# A nanobody against a DMP19 family protein

An asparagine on one of the target's helices marked the site, hydrogen-bonded to the backbone of the nanobody's first binding loop, CDR1. The target was a DMP19 family protein from Alkalimarinus sediminis, possibly just one domain of it, and the binder was a 120-residue VHH. All structures were computer models and all binding effects were predicted from them; nothing was measured.

Target sequence: MPNTTRLRHSIFVTCVRGVKPNMKNLLLSLSLLVSQFALGEGMDELIQKLENKQIEEWAFNYEFYEKIHGKVNPDVWPNYSSLNIAERYVALILDLEGQVNNGGFDQYYFNSYGDNAAEAVMALRAIGANSVAKMLVESFSVFPNSKPSPDRWVRQAQLEKIGESGNEKLSKLDDQFYEYPDNINALLSAYIISNRAQFE

Starting nanobody: EVQLVESGGGLVQAGGSLRLSCAASGFTISKSFTTWYRQAPGKEREWVAAIYGNGRTEYADSVKGRFTISRDNSKNTVYLQMNSLKPEDTAVYYCNVLVYPADGPPKRYWGQGTQVTVSS

Predicted structure:
């Protein structure tokens, strides 16, 4: 309780110890900063920033992606059943885009992000990203019955067996994805704005 | 613990060059999406350049042809080579990384920033 007025132990306070007389003010400042970042910006403010070109479409979309993570129990991720359909589509599309741009369709399918590949097709179509949706559907052909397993362990075993021709197909699809035939970020921003009642 | 440390900023005459570094620890830079942002006094933060885990790069129109983003995986470091600098490039430059855990959602981290000042 009685830290130095200043907090000998309270800078590290949920916490840690060994602090100076002005630690209470520092902790208050840090607490305020964390609260500001945790709350994020309101929908109207973000839309105004996007329209004024003060924020890029990617950064706008990622604010919603981060807010959506706060709603999903991390122990069941990437199970999005607790989200409404608009929130799921934001998560599914940015999951795909992030993984493919980081390490291709191979990485997407290797990692838990790929559990939701079938619904990601629906998400892409819903925002009008039809070329990318076609690429994602084409990538299914490397899996048995054109159906990547939603079970990551089963899907990893499937992925190991796609052979040289399967790997070449995924690599060619990566190259097509990198051409950005759909402006995914603009389409997703428009979708978020059109469905603003589904976001908070 | 993820950390990003920018360095290489400074004062330079218009037309000059600087090379910024973003040294990463606590994660593998080749498995992340790294972006350089900048913020000039009184202006909003804007993105400048990005490099994906697969090595693909993108640039803001205002810097295309002058700036090059690159990565050295052995040093876990991303670079921004800035040539033909203009006074308009004066800003604090930040690196930002989006880390992709295999079994969790991506997480974003920021560096502390490095000042670049271009005098006429």

Numbering ran sequentially along each chain, without an antibody scheme. The asparagine was the target's Asn102, met by the binder's Lys31 and Ser32. CDR2 lay against the target's Asn101, Tyr178 and Tyr180, while CDR3 reached its Tyr62, His69, Trp77, Ser112 and Tyr113. Each design was made from, and compared with, the best so far, called the template.

## The CDR2 edge and the CDR3 tip

The first design combined R56Y and A102Y. The binder's Arg56 had rested on the target's Tyr180, and Ala102 had paired backbone to backbone with the target's Ser112. What these changes produced was weaker predicted binding. No reliable pose emerged, so neither tyrosine could be singled out.

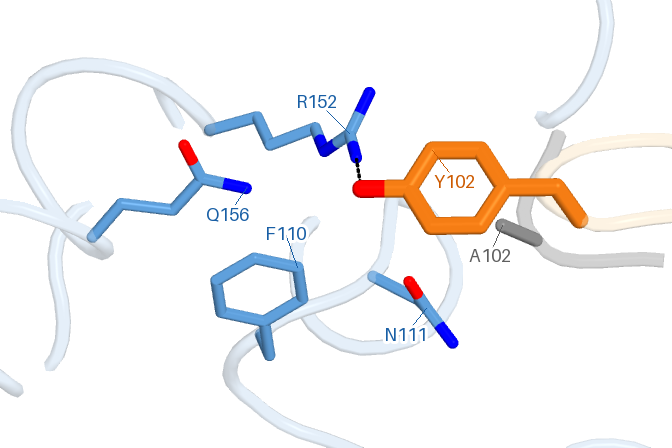
A102Y beside the target's Phe110, Asn111, Arg152 and Gln156, with the old side chain gray, the new one orange and target residues blue. The close-ups each come from a single predicted structure, whose polar contacts are dashed; the description keeps to bonds found in a majority of the models.

S32N and G53P came next. The backbone of the binder's Ser32 had bonded to the target's Asn102, while Gly53 only grazed that residue and its neighbor Asn101. For this binder, the pair was predicted to be about binding-neutral, and the template stayed. In a shifted pose, Pro53 leaned on the target's Asn101, but Asn32 hardly reached Asn102 and the binder's Arg56 left Tyr180. Gain and loss may have cancelled.

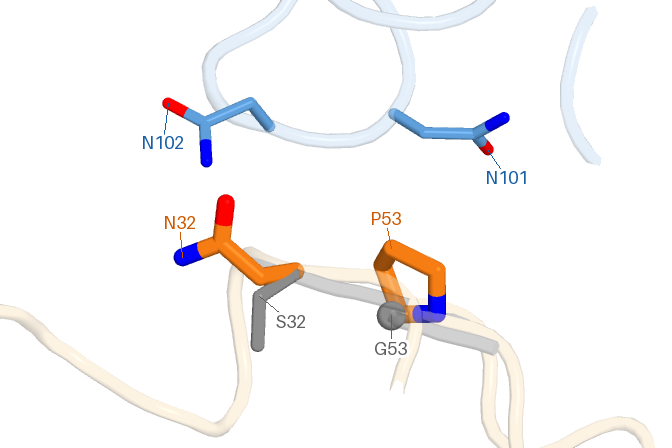
G53P and S32N near the target's Asn101 and Asn102, with the old binder laid onto the new pose.

G53Y was paired with N54E, replacing an asparagine that had bonded to the backbone of the target's Asn101 and touched Tyr178. The resulting binder was a comparable predicted hit to the template and was not kept. Tyr53 lay against the target's Asn101, Glu54 found no lasting partner, and Arg56 again lost its contact. The binder shifted so that its Asp103 engaged the target's Ser112 and Arg152, perhaps compensating.

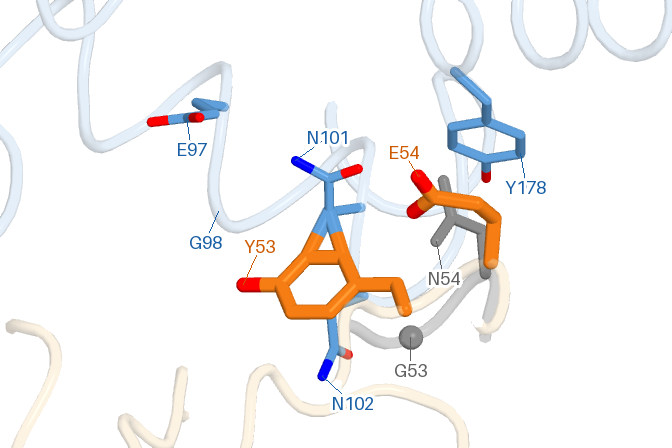
G53Y and N54E near the target's Asn101, Asn102 and Tyr178, with the old binder laid onto the new pose.

Y100R and G104D introduced charges into CDR3, where Tyr100 had covered the target's Gly98 and the backbone of Gly104 had bonded to its Tyr113. The prediction here was that binding was sharply down. The model found no dependable pose. Burying either charge could have been costly, but the two were not tested separately.

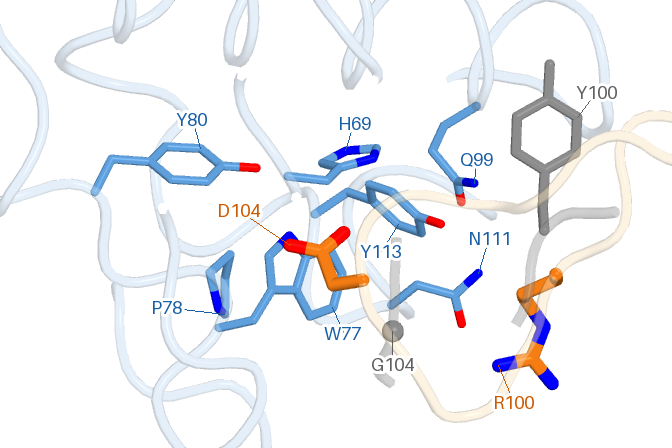
Y100R and G104D near the target's Trp77, Gln99 and Tyr113, with the variant laid onto the earlier pose.

G104S, made alone, put a small polar side chain on that same glycine beside the target's Tyr113. Carrying it, the modelled complex appeared more stable, and this design became the template. Ser104 only brushed the target's Trp77 and Tyr113, but the pose shifted and the backbone of the binder's Gly53 gained a bond to the target's Asn102. Serine allows fewer backbone conformations than glycine and may have steadied the loop while taking little room.

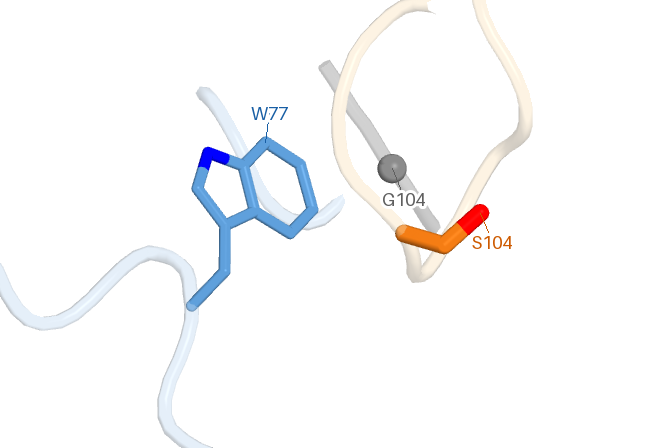
G104S beside the target's Trp77.

A102H enlarged the alanine whose backbone bonded to the target's Ser112. Its computed effect was to destabilize the complex. His102 kept those bonds and touched the target's Asn111 and Arg152, and as the pose shifted the binder's Glu44 formed a salt bridge with the target's Lys49. The added contacts did not explain the decline, though the ring may have fitted awkwardly.

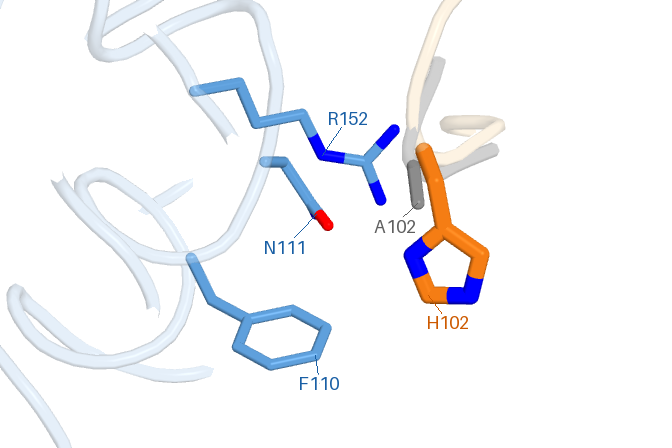
A102H beside the target's Phe110, Asn111 and Arg152.

## The CDR3 flank and the aromatic patch

P106M and R108Y were made together. The binder's Pro106 had sat against the target's His69 and Tyr113, and Arg108 had formed a salt bridge with its Glu66. What the pair produced was tighter predicted binding, and both entered the template. Met106 nestled among the target's Trp58, Tyr62, Tyr65 and Leu94, its backbone bonding to Tyr62, Tyr65 and Tyr113. Tyr108 lay on the target's Leu33 and Tyr62, and the shifted pose brought the binder's Phe33 onto the target's Leu26, Leu27 and Leu30. Burial of nonpolar surface probably outweighed the lost salt bridge, though the credit could not be divided.

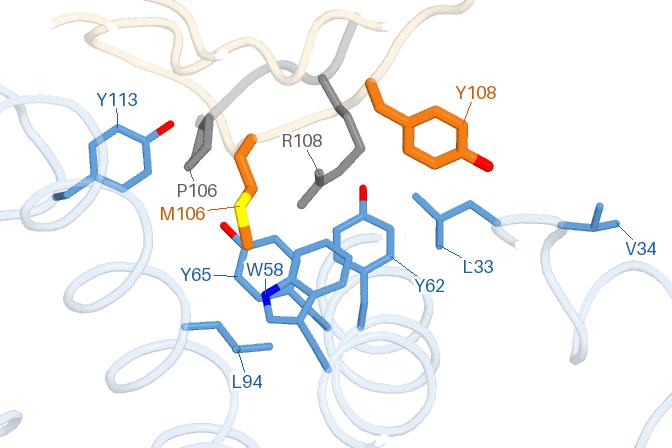
P106M and R108Y among the target's Leu33, Trp58, Tyr62, Tyr65, Leu94 and Tyr113.

P101F and Y108Q followed. The backbone of the binder's Pro101 had bonded to the target's Tyr113, and Tyr108 had covered Leu33 and Tyr62. For this binder, the changes were predicted to hinder binding. Phe101 kept the backbone bond, and Gln108 held the target's Tyr62 but not Leu33. The pose slid, parting the binder's Phe33 from Leu26 and Leu27 and its Lys31 from Asn102. Reduced leucine packing was a plausible cause.

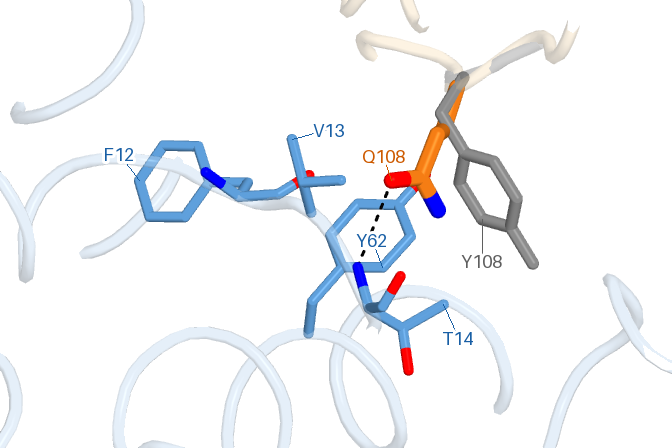
Y108Q near the target's Phe12, Val13, Thr14 and Tyr62, with the old binder laid onto the new pose.

## CDR2 and the asparagine pair

Y52R replaced a tyrosine that had lain across the target's Met23, Asn101 and Asn102. This binder was a weaker predicted hit than the template. Arg52 bonded to the backbone of the target's Asn101 and touched Asn102 and Tyr178, while the binder's Arg56 gained the target's Ser171 and Asp175. However, the binder's Phe33 lost Leu26 and Leu30, and its Asn54 stopped packing on Asn102. In this setting, the polar gains apparently did not repay the lost packing.

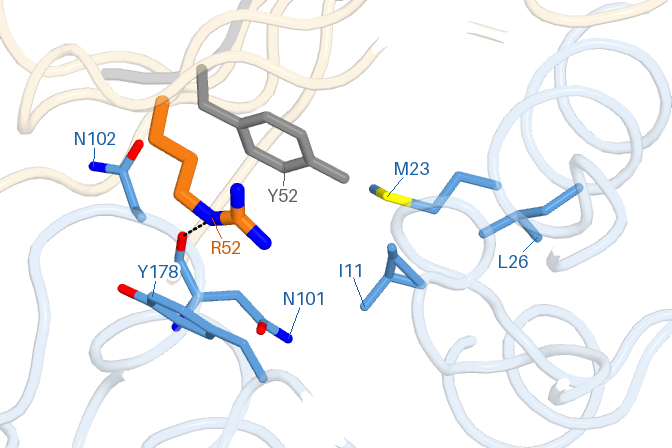
Y52R among the target's Met23, Leu26, Asn101, Asn102 and Tyr178.

Y52R was then combined with S104P, at a serine whose backbone now bonded to the target's Tyr113. The call from the model was that binding was down. Arg52 again reached the target's Asn101, and Arg56 its Asp175. Pro104 touched the target's Trp77 and Tyr113 without the hydrogen bond. The shifted binder also lost packing on Leu30 and the bond from its Gly53 to Asn102, so proline evidently did not offset the arginine's cost.

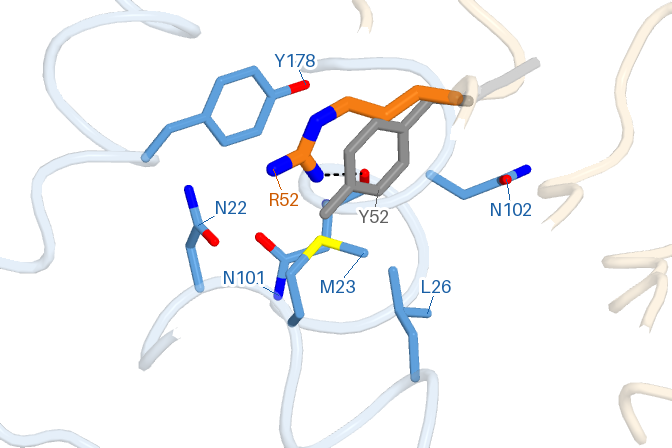
Y52R near the target's Met23, Asn101, Asn102 and Tyr178, with the old binder laid onto the new pose.

## Along the CDR3 loop

A102T returned to the alanine paired with the target's Ser112. Carrying it, the modelled complex appeared about as stable as the template, which was retained. Thr102 preserved the backbone pairing, bonded to the target's Asn111 and touched Arg152. Small losses in the shifted pose, including the binder's Phe33 on Leu30 and its Pro101 bond to Tyr113, seemed to balance these gains.

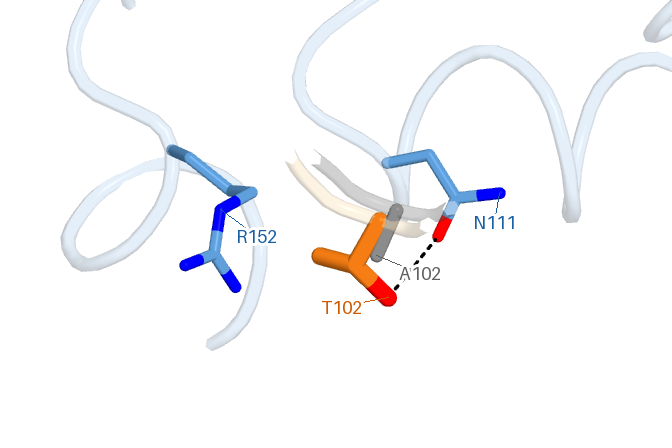
A102T beside the target's Asn111 and Arg152.

P101I and Y108F altered the proline bonded to the target's Tyr113 and the tyrosine on its Leu33 and Tyr62. Together they were predicted to destabilize the complex severely. The binder docked differently, with Ile101 scarcely reaching Tyr113 and Phe108 keeping only Tyr62. Both designs that replaced Pro101 also replaced Tyr108, so lost loop rigidity could not be separated from the loss of tyrosine.

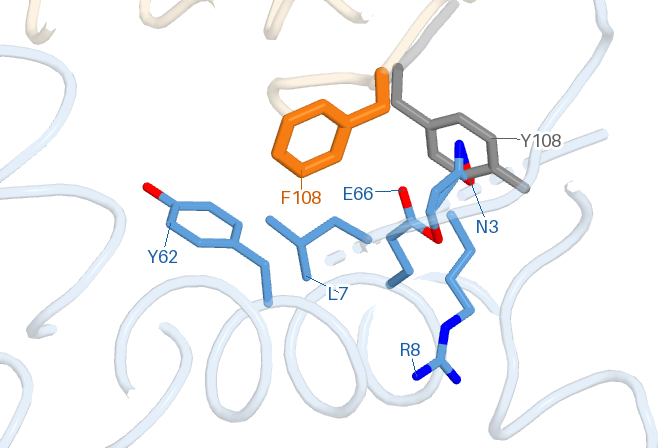
Y108F near the target's Leu7, Arg8, Tyr62 and Glu66, with the old binder laid onto the new pose.

A102H was tried again on the current template, where alanine still paired with the target's Ser112. What it produced was much weaker predicted binding. The pose was different, and His102 kept a bond to Ser112 but lost the backbone-to-backbone pairing. Taken with the tolerated threonine, this suggested that the position suited small side chains better than rings.

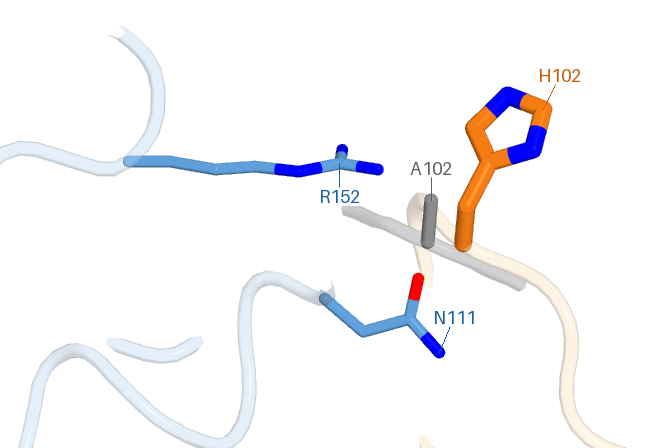
A102H beside the target's Asn111 and Arg152.

N54S and M106W changed two well-connected residues. The binder's Asn54 had engaged the target's Asn102, Gly103 and Tyr178, and Met106 had occupied the aromatic patch around Tyr62. For this binder, the pair was predicted to hinder binding greatly. No credible pose was found. A rigid indole may not have fitted where flexible methionine did, or serine may have been too short to replace asparagine.

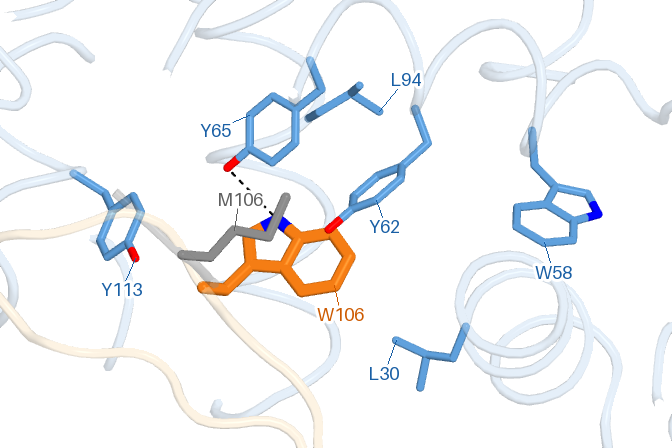
M106W among the target's Leu30, Trp58, Tyr62, Tyr65, Leu94 and Tyr113.

L98N replaced a leucine that made only glancing contact with the target's Leu26 and Trp58. This binder was a far weaker predicted hit than the template. Asn98 had no steady partner, and the whole pose changed. So little direct contact hardly explained the drop; leucine may have supported the binder's own nonpolar face or the base of CDR3.

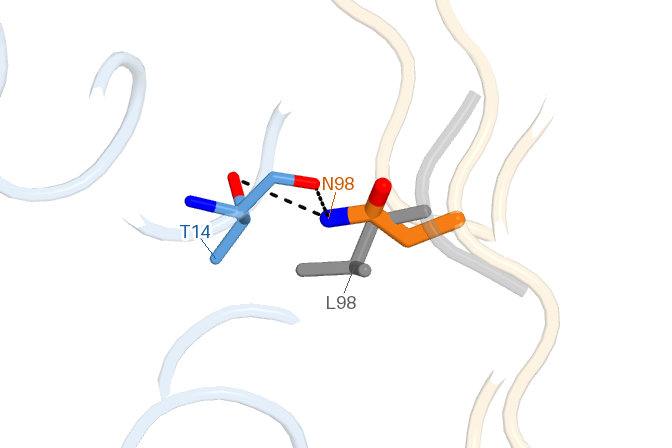
L98N near the target's Thr14, with the old binder laid onto the new pose.

S104W came with P105G. The binder's Ser104 had bonded through its backbone to the target's Tyr113, and Pro105 had rested on its Tyr65, His69 and Trp77. The prediction was that binding was steeply down. Trp104 reached the target's His69 and Pro74, but Gly105 kept only faint contacts, and the shift pulled the binder's Phe33 and Tyr37 off Leu30. Losing proline's ring and rigidity, adding bulk beside it, or both could have been responsible.

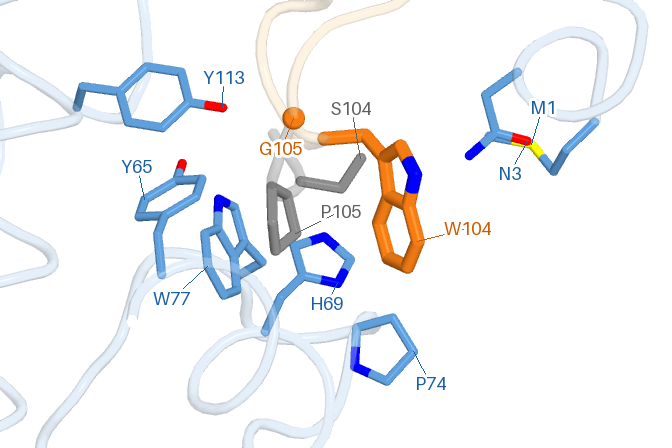
S104W and P105G near the target's Tyr65, His69, Pro74, Trp77 and Tyr113.

## The rim of the interface

Y59W and D103N were combined. The binder's Tyr59 had no regular target contact, while Asp103 bonded to the target's Ser112 and formed a salt bridge with Arg152. Carrying both changes, the modelled complex appeared less stable than the template. Trp59 remained unengaged, and Asn103 bonded to both partners without the charge pairing. The shift also loosened the binder's Tyr52 and Asn54 from the target. The lost salt bridge was a likely contributor, although it was not isolated.

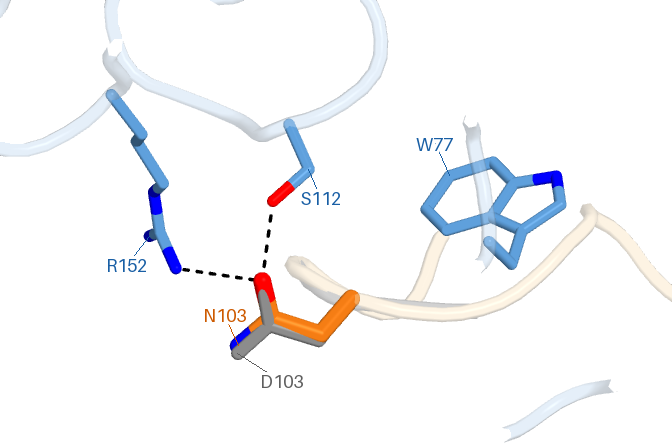
D103N near the target's Trp77, Ser112 and Arg152.

Y52R was paired with K107E. The binder's Tyr52 had covered the target's Met23, Asn101 and Asn102, while Lys107 just skimmed its Tyr62. The computed outcome was a stabilized complex, and both changes were kept. Arg52 bonded to the backbone of the target's Asn101 and lay on Tyr178, and Glu107 touched the target's Leu7. In the shifted pose, the binder's Arg56 paired with Asp175 and its Phe33 gained Asn101 and Asn102 while keeping the leucines, though a few contacts from Asn54, Arg56 and Pro101 lapsed. Since Y52R alone had lowered predicted binding, K107E made the difference in that background. Glutamate may have suited the target's arginine-bearing N-terminal stretch, but it showed no salt bridge and was never tested alone.

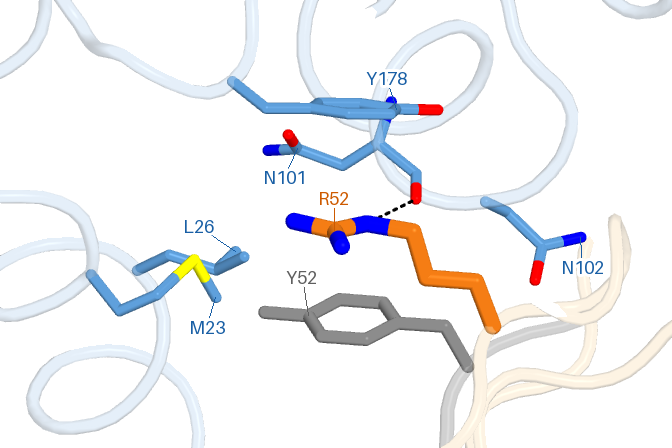
Y52R among the target's Met23, Leu26, Asn101, Asn102 and Tyr178.

## What the target wanted

The best design carried Y52R, G104S, P106M, K107E and R108Y. Its interface was modelled with confidence, and its predicted binding was far stronger than that of the starting nanobody.

Final nanobody: EVQLVESGGGLVQAGGSLRLSCAASGFTISKSFTTWYRQAPGKEREWVAAIRGNGRTEYADSVKGRFTISRDNSKNTVYLQMNSLKPEDTAVYYCNVLVYPADSPMEYYWGQGTQVTVSS

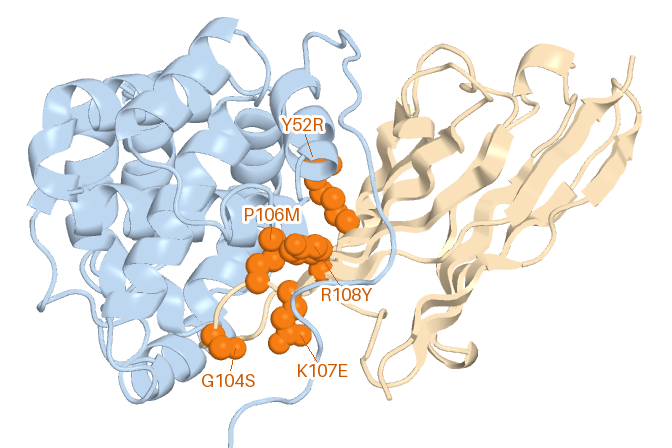
The final complex, with the target pale blue, the binder pale orange and side chains that differ from the start shown as orange spheres.

The predictions favored a polar clasp next to a broad nonpolar contact. The target's Asn102 was held by the backbone of binder positions 31, 33, 53 and 54, with the binder's Tyr100 against it. The target's Leu26, Leu27, Leu30 and Leu33 were covered by the binder's Phe33, Trp47, Leu98 and Tyr108, and several weaker designs gave up part of that packing.

In CDR3, the models favored alanine or threonine at 102 for backbone pairing with the target's Ser112, an acid at 103, and serine at 104 beside the target's Tyr113. They also favored keeping prolines at 101 and 105, and placing methionine at 106 together with tyrosine at 108, although these positions were only tested in pairs. Arginine at 52 was favored only alongside glutamate at 107.

The clearest things to avoid were histidine at binder position 102 and asparagine in place of Leu98. Paired changes also cast doubt on tryptophan at 104 or 106 and on new charges at 100 or 104. Added contacts did not reliably improve predicted binding, especially when they came at the expense of packing elsewhere.